The starting design is a 94-residue minibinder that lays its second and third helices against proteasome assembly chaperone 3 from Galdieria. All structures and outcomes here are computational predictions, and none comes from an assay.

Target: MPEQYCGRFVRHFNTTCDSYRTDFVFERFEDRILLIISQLQGLGSIFSVTSSANSTESDNTIFDVVPLLGKRDDEKLIVFARTIGELVHSLGHQRPLVLCLSLKGMEKEVLNSVLVALKDDVIPHFGH

Starting design: NPLVEKIEKDLEETAKEGEKYVKELKKKEELDYDAIYDKVDSIFRKMVGGVVRQGKGVLSEEEYENLMSNAKIDFAAFLAAVVVVIMDYRRRNN

The predicted pose of the binder on its target:
């Protein structure tokens, strides 16, 4: 483990999310975070997810999702990207997020399973 | 293992191809997002797809998973560099 990380904070993790093998790459850079979530052999869609405060209330963080590459008009995928950005932010990683999503489907069970894996297994192990 | 070494060499060559592409992309006055997607997909297929095509069912599980991890980490570095170029361009022009 330590020998594979030459001064970079990178984590590759794989697990099964609702019967689909799912691979995660989480990497922290000085100015952003990269997160790849892949269930397919194809590239998928790439988003930038950033946060901003819209009011004086602390719980009114707004997340802006910018589709960069791939399927840029998929509303369900954009909503999921925002949900991931909210989760990553809530776990203390508030840099802009670059998100690459290559998912087999958009069923709620699959998406929730991915979120659980992110929360429990991927993000907490950051820095190994 | 000669096959592991071959696949590692292929990954290194593809990483250099990606670095060259990022340098070329930085010089462009306008970005063609469809062309960028096609190139990023091509690099992905060479890295991750290359490990699958050459290694699945032939390499031990440990060798295969290690190469898959390396391929995905190398691809992540390339993708990050491409996204930086895209985001800088959008700030300047859109």
């Amino acid at each position: 483990m330590p020998e594979q990380y030459c001064g970079r904070f990178v984590r590759h993790f794989n697990t099964t999310c609702d019967s689909y093998r799912t691979d995660f790459v989480f990497e922290r850079f000085e100015d952003r975070i990269l997160l790849i979530i892949s269930q397919l052999q194809g590239l998928g869609s790439i988003f930038s997810v950033t946060s901003s405060a819209n009011s004086t209330e602390s719980d009114n963080t707004i997340f802006d999702v910018v589709p960069l590459l791939g399927k840029r008009d998929d509303e369900k995928l954009i909503v999921f990207a925002r949900t991931i950005g909210e989760l990553v932010h809530s776990l203390g990683h508030q840099r802009p997020l670059v998100l690459c999503l290559s998912l087999k489907g958009m069923e709620k069970e699959v998406l929730n399973s991915v979120l659980v894996a992110l929360k429990d297994d991927v993000i907490p192990h950051f820095g190994h | 293992n000669p096959l592991v070494e071959k696949i590692e060499k292929d990954l290194e060559e593809t990483a250099k191809e990606g670095e060259k592409y990022v340098k070329e992309l930085k010089k462009k006055e306008e970005l063609d997002y469809d062309a960028i997607y096609d190139k990023v997909d091509s690099i992905f297929r060479k890295m991750v797809g290359g490990v699958v095509r050459q290694g699945k069912g032939v390499l031990s599980e440990e060798e295969y998973e290690n190469l898959m991890s390396n391929a995905k980490i190398d691809f992540a570095a390339f993708l990050a560099a491409v996204v930086v170029v895209i985001m800088d361009y959008r700030r300047r022009n859109n």

Binder helix 2 runs along the target loops carrying L43 and G70. Helix 3 crosses the target's strands, meeting polar H12, R21 and D23 at one end and nonpolar I46, L68 and V98 toward the other. Each candidate is compared with the parent sequence, the best design up to that point.

The first candidate is A15E+A77R+Y89N. Binder A15 and Y89 make no steady target contact, and A77 only grazes target R8 and E27. The predicted effect is neutral, and the parent sequence stays. R77 sits near the like charge of target R8 while the other two remain off the interface, so nothing useful seems to be added.

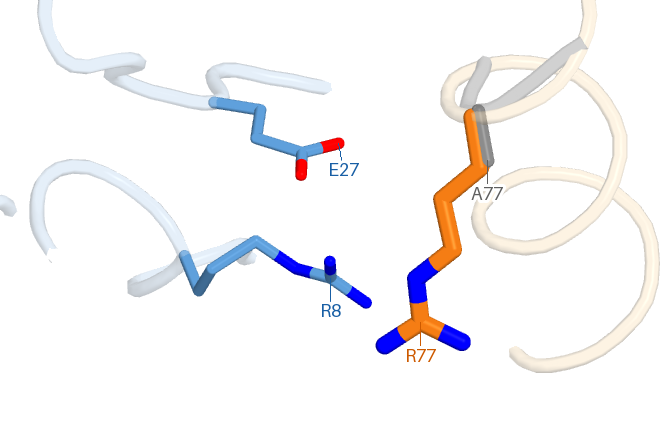
A77R beside target R8 and E27, with the old side chain gray, the new one orange and target residues blue. These views use one predicted model apiece and draw its polar contacts as dashes; the text counts only contacts that most of the models share.

Y37F+V52E+A76G alters binder Y37, which rests on target L43, L69 and G70 and hydrogen bonds to the G44 backbone. V52 brushes target Q41, and A76 brushes V25, E27, L34 and I36. This is a poorer predicted binder. F37 keeps the packing but lacks the hydroxyl for the hydrogen bond, while E52 gains a bond to target Q41. The lost bond may matter, as may glycine's tendency to loosen a helix.

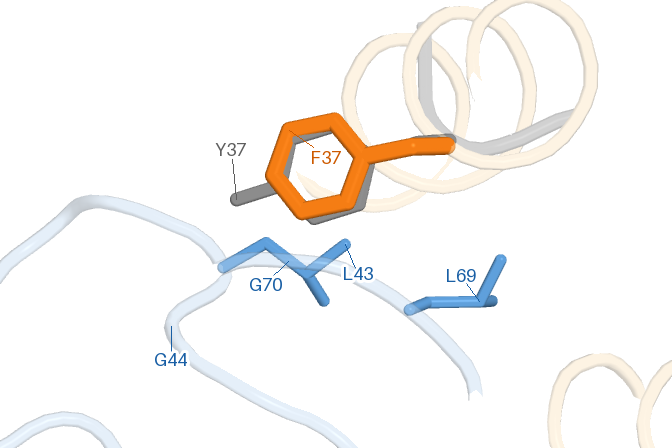
Y37F with target L43, G44, L69 and G70.

In Y33N+V40I+K72P, the original Y33 touches target L69, V40 touches L43, and K72 lies against H12 while forming a salt bridge with D23. The predicted effect is negative. N33 and I40 keep their partners, but P72, against target H12 and V25, cannot form the bridge. Proline may also distort helix 3.

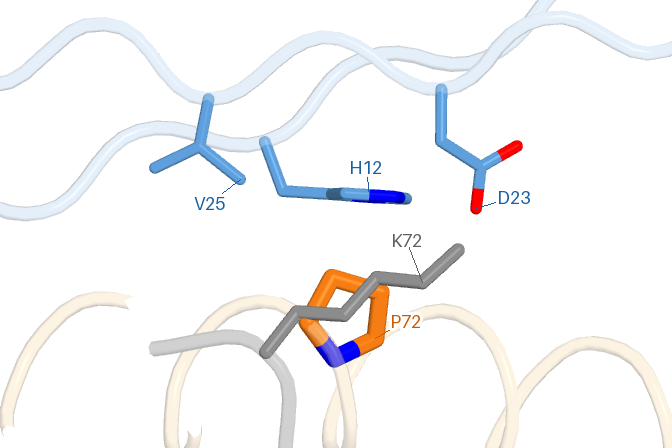
K72P with target H12, D23 and V25.

E65K+N66E replaces binder E65, the salt-bridge partner of target R21, and N66, which has no steady contact. The result is a poorer predicted binder. Neither new residue engages the target. Putting a positive charge where an acid paired with arginine is a plausible cause.

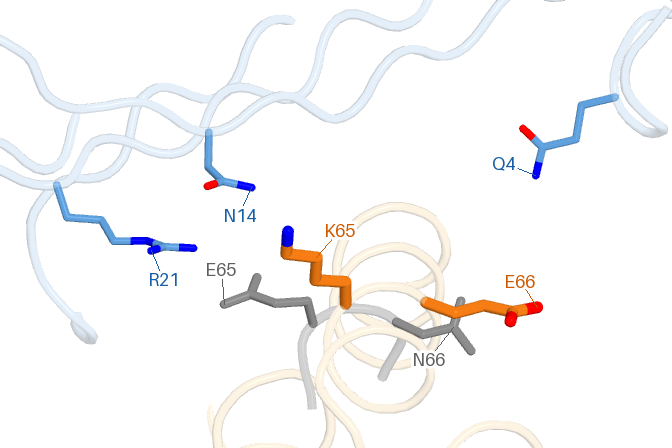
E65K+N66E near target Q4, N14 and R21.

K72R+L79A changes the lysine paired with target D23 and the leucine seated on target I46 and C100. The predicted effect is negative. R72 keeps the salt bridge and reaches target V25, whereas A79 loses steady contact. The missing nonpolar bulk is the likelier cost, though the replacements are not separated.

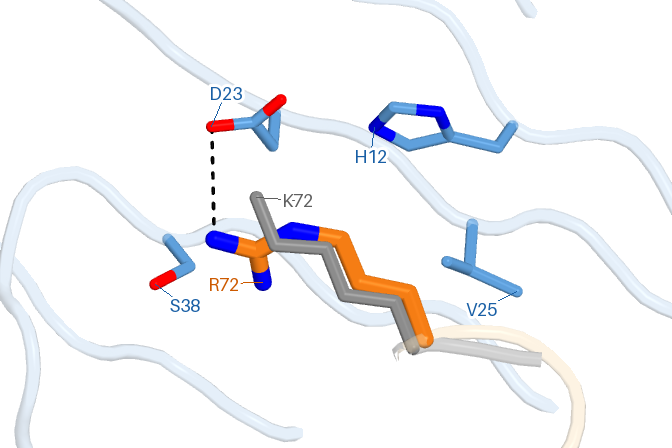
K72R with target H12, D23, V25 and S38.

E65H+K72S+R91K replaces the binder's partners for target R21 and D23, along with R91, which has no steady contact. The candidate is a poorer predicted binder. Its pose shifts, with H65 on target C6 and S72 on V25. Both salt bridges are gone, and they may have helped hold helix 3 in register.

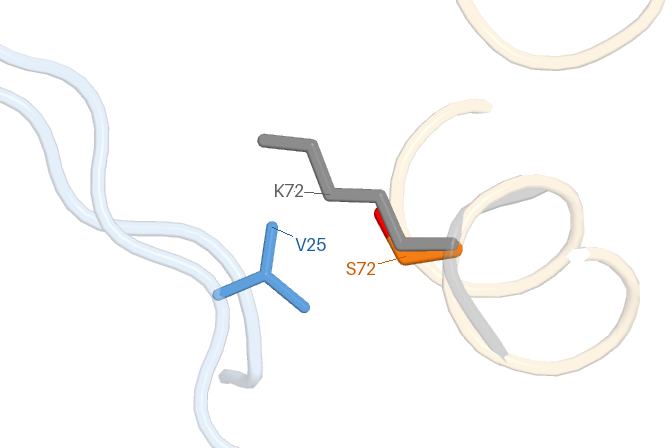
K72S beside target V25, with the old binder laid onto the new pose.

In V40Y+D41Y+S69Y, binder V40 and D41 start against target L43, and S69 hydrogen bonds to target H12. The predicted effect is strongly negative. No reliable placement emerges, so new contacts cannot be read. Three large rings may crowd sites that held small side chains.

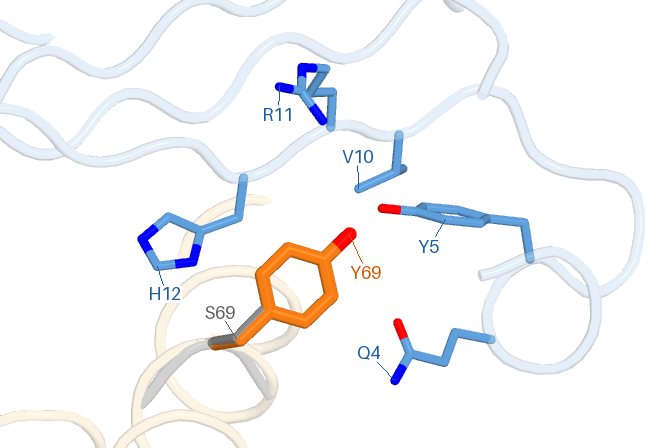
S69Y near target V10, R11 and H12, with the variant laid onto the earlier design's pose.

V52M+I86L changes binder V52, at the fringe of target Q41, and I86, which rests on target L69. Predicted binding is essentially unchanged, and the replacements are not kept. M52 now lies against target Q41 and L86 still meets L69, but binder Y33 loses target L69 and F44 loses L43. Gains and losses may cancel.

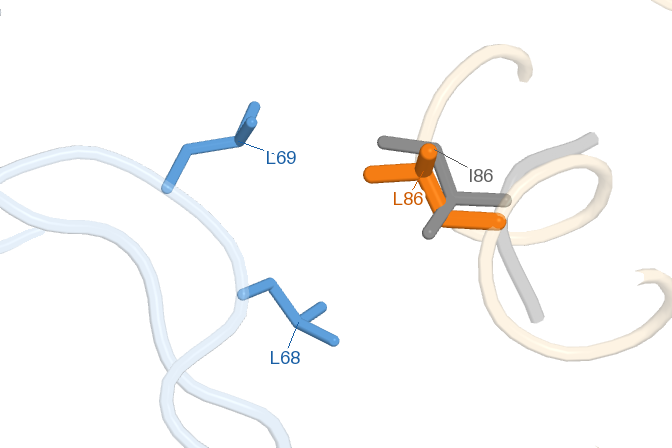
I86L with target L68 and L69.

Y37L+V40L+R91W replaces two binder residues touching target L43, one also bonded to the G44 backbone, plus the non-contacting R91. It is a much poorer predicted binder, and the model cannot place it with confidence. Leucine offers neither the ring nor the hydroxyl of Y37, which could weaken the hold on the target loops.

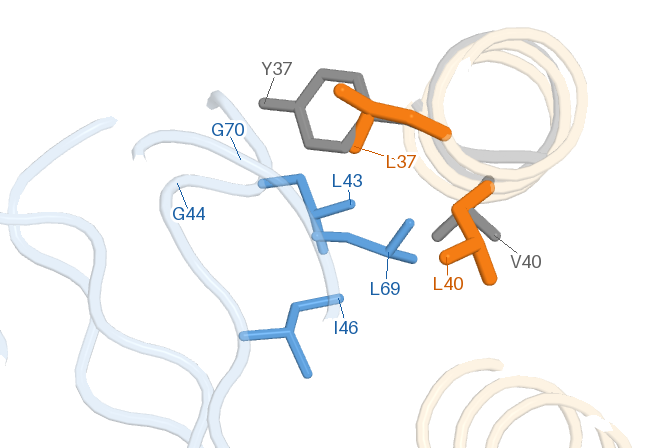
Y37L+V40L near target L43, G44, I46, L69 and G70.

In V48I+S69T+L79Y, binder V48 grazes target Q41, S69 bonds to H12, and L79 sits on I46 and C100. The predicted effect is large and negative, leaving no dependable pose. Tyrosine may be too bulky and polar for the leucine's site, though the other replacements could contribute.

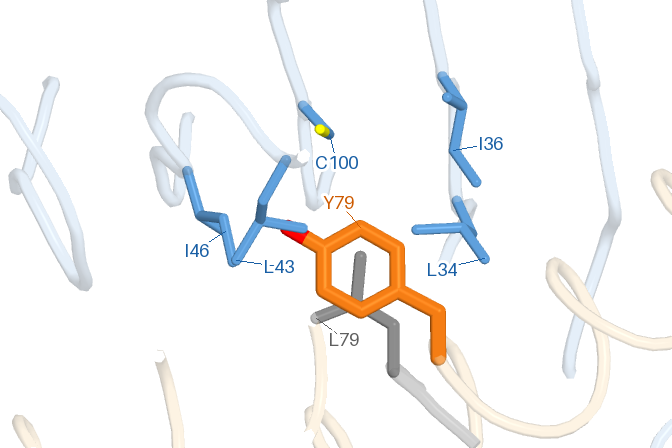
L79Y near target L34, I36, L43, I46 and C100.

Y37F+F44Y moves a hydroxyl from binder position 37, where it can bond to the target G44 backbone, to F44, which covers target Q41, G42 and L43. This makes a poorer predicted binder. F37 again packs without the bond, and Y44 retains only target G42. Thinner contact with this loop probably contributes.

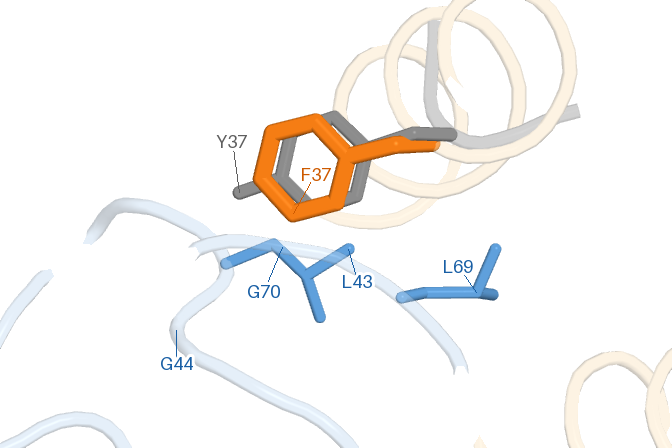
Y37F against target L43, G44, L69 and G70.

Y37F+V40I+V83R changes two binder contacts with target L43 together with V83, which lies on target L68 and V98. The predicted effect is strongly negative, and the binder's position is uncertain. The first two replacements each appeared in candidates that kept a pose, so suspicion falls on forcing a charged arginine into a nonpolar patch.

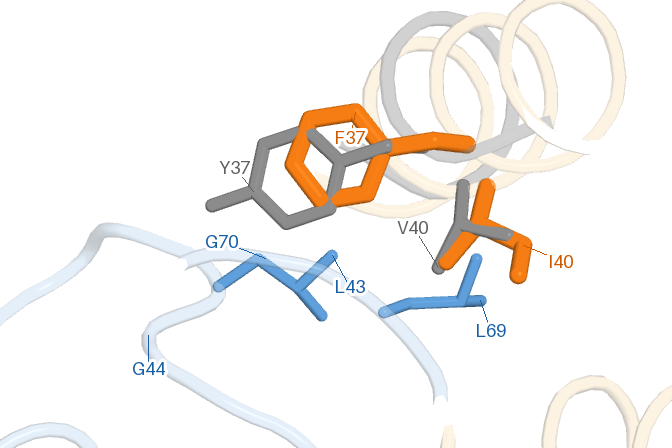
Y37F+V40I near target L43, G44, L69 and G70.

D34W+Y37H replaces binder D34, salt-bridged to target R72, and the tyrosine between target L43 and L69. The candidate is a far poorer predicted binder. W34 meets target G70 and the bridge is lost, while H37 preserves both the packing and the bond to G44. That bond alone is evidently not enough. Binder L79 also loses target C100, hinting at changes beyond the replaced sites.

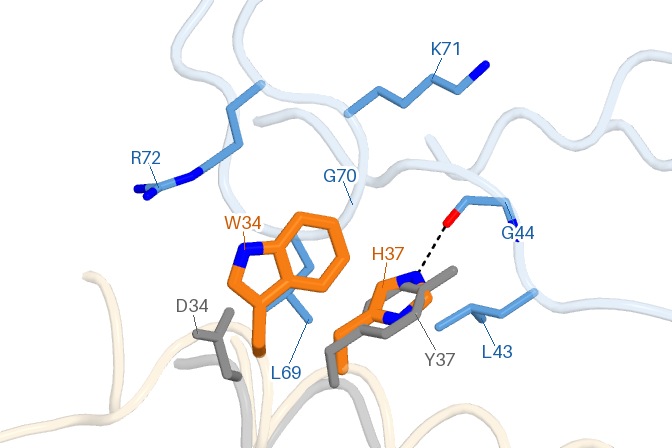
D34W+Y37H with target L43, G44, L69, G70 and R72.

Y37W+E65Y pairs a replacement at the same tyrosine with one at the binder's partner for target R21. The predicted effect is strongly negative. W37 keeps the tyrosine's contacts, including the hydrogen bond, but Y65 makes no steady contact and binder K72 loses its bridge to target D23. The loss of both charge pairs may explain part of the drop.

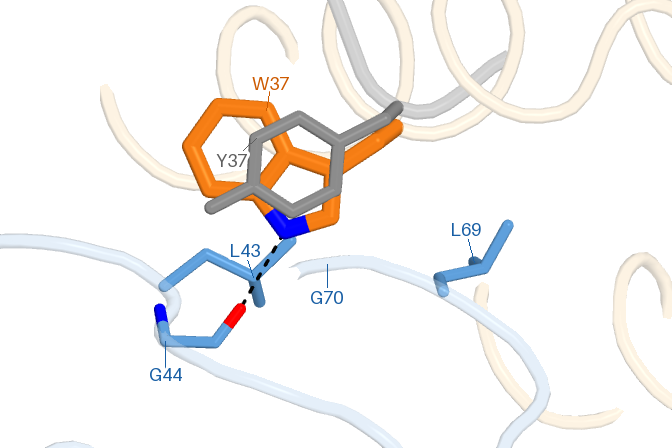
Y37W with target L43, G44, L69 and G70.

D34K+A76E changes the acid paired with target R72 and the alanine lying lightly over target V25, E27, L34 and I36. A much poorer predicted binder results. K34 has no steady contact. E76 bonds to target H12 and meets V25 and L34, but sits near the like charge of E27, and binder E65 loses its salt bridge. An acid seems ill suited to this largely nonpolar spot.

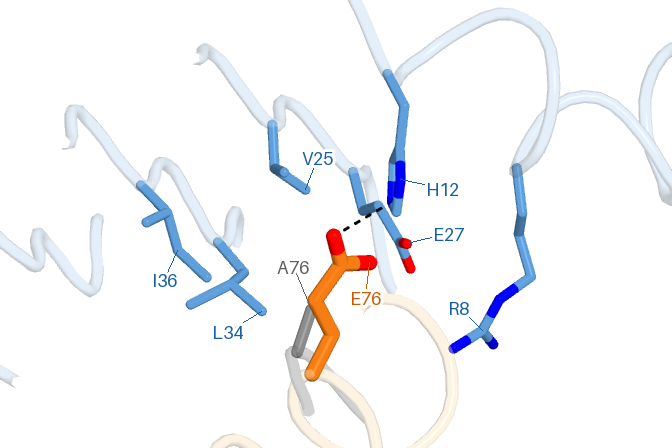
A76E among target R8, H12, V25, E27, L34 and I36.

In Y37L+S69L+V84W, binder Y37 and S69 originally bond to target G44 and H12 respectively, while V84 skims target R32. The predicted effect is negative and large, with no trustworthy pose. Neither leucine side chain can hydrogen bond, so polar attachments on both helices are presumably lost together.

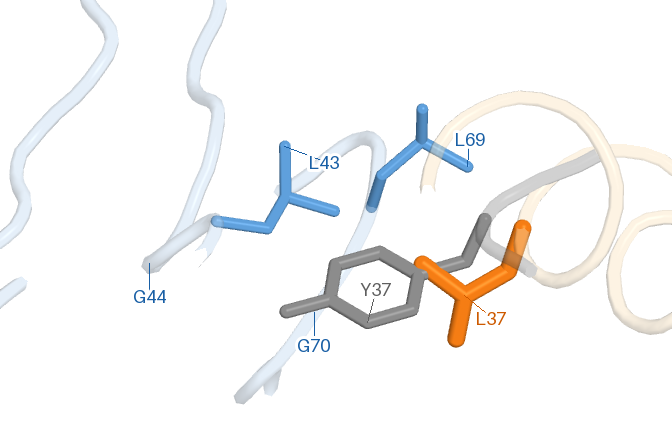
Y37L near target L43, G44, L69 and G70.

F44K+E63L+I73F replaces binder F44 on target Q41, G42 and L43, the non-contacting E63, and I73 on target V10. The predicted effect is positive, and this becomes the parent sequence. K44 keeps the loop packing and adds hydrogen bonds to the Q41 and G42 backbone, plausibly because its flexible chain can bring an amine to exposed carbonyls. F73 meets target E27, L63 stays off the interface, and binder D41 gains a bond to the L43 backbone. The gain comes despite losing the salt bridge from binder D34, and cannot be assigned to one replacement.

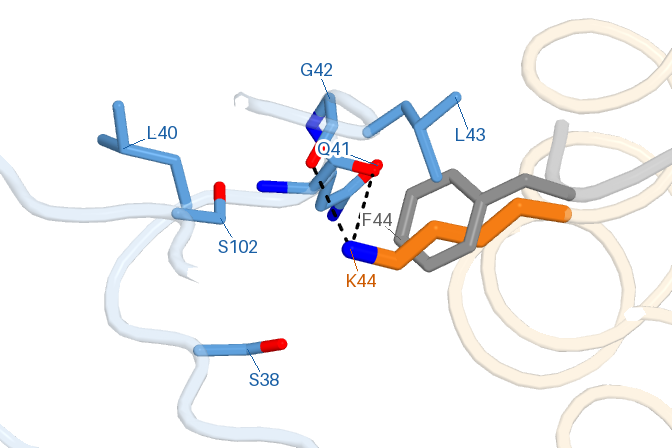
F44K with target S38, L40, Q41, G42 and L43.

On this parent sequence, V52L+E65V+M87A changes binder V52 and E65, which only brush target Q41 and R21 respectively, and M87, which lies on target S48 and L68. It is a poorer predicted binder and is set aside. L52 remains peripheral, and neither V65 nor A87 makes steady contact. Alanine is probably too short to cover target L68.

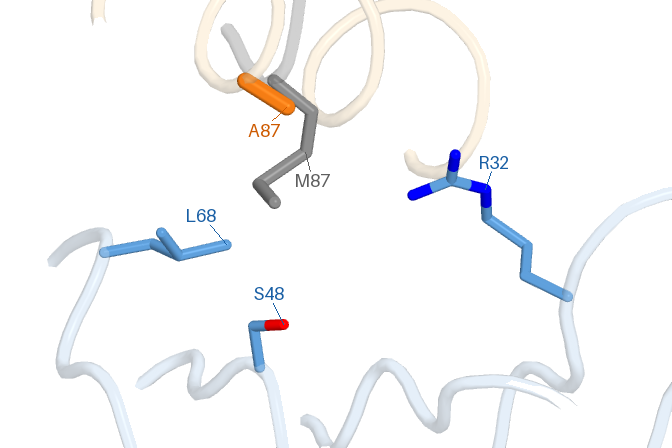
M87A near target R32, S48 and L68.

K72Y+M87L replaces the same methionine and binder K72, which here hydrogen bonds to target H12 and pairs with D23. The predicted effect is strongly positive, and both replacements are carried forward. Y72 spreads over target H12, D23, V25 and S38 and hydrogen bonds to S38, while L87 keeps L68 covered. Binder E65 gains a bond to target N14, and R45 reaches G42. A broad ring with a polar tip may suit this mixed surface better than a charge does, although the leucine's share is unknown.

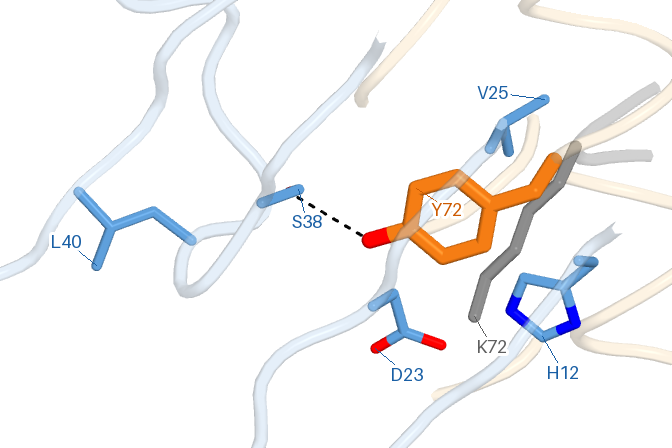
K72Y with target H12, D23, V25, S38 and L40.

The best design overall carries F44K+E63L+K72Y+I73F+M87L. It is a far better predicted binder than the start, with a confidently modelled interface.

Final design: NPLVEKIEKDLEETAKEGEKYVKELKKKEELDYDAIYDKVDSIKRKMVGGVVRQGKGVLSEELYENLMSNAYFDFAAFLAAVVVVILDYRRRNN

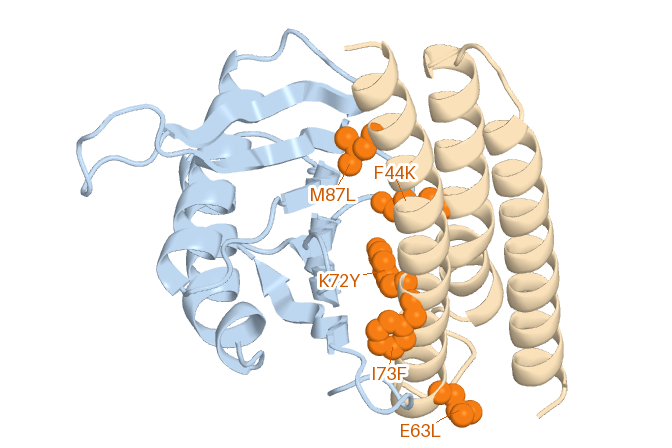
The final complex, with the target pale blue, the binder pale orange and the side chains that differ from the start as orange spheres.

For this target, the predictions favor a helix 2 that combines packing around target L43 and L69 with hydrogen bonds to the loop backbone. Binder Y37 and D41 supply both, V40 adds packing, and K44 ends up bonded to target S38 and the L40 and G42 backbone. Every candidate replacing Y37 fares worse, though always with other changes alongside.

On helix 3, the predictions favor an acid at 65 for target R21 and N14, a small serine at 69 for H12, and tyrosine at 72 reaching S38. Binder F73 finishes against target V10, R11 and H12. Medium nonpolar side chains at 79, 83, 86 and 87 cover target I36, I46, C100, V98, L69 and L68. The original salt bridges from binder positions 34 and 72 appear dispensable.

The predictions argue against proline or glycine within helix 3, charge at 76 or 83, alanine at 79 or 87, and larger side chains at 69 or a tyrosine at 79. Each of these cautions is an inference from replacements made in combination.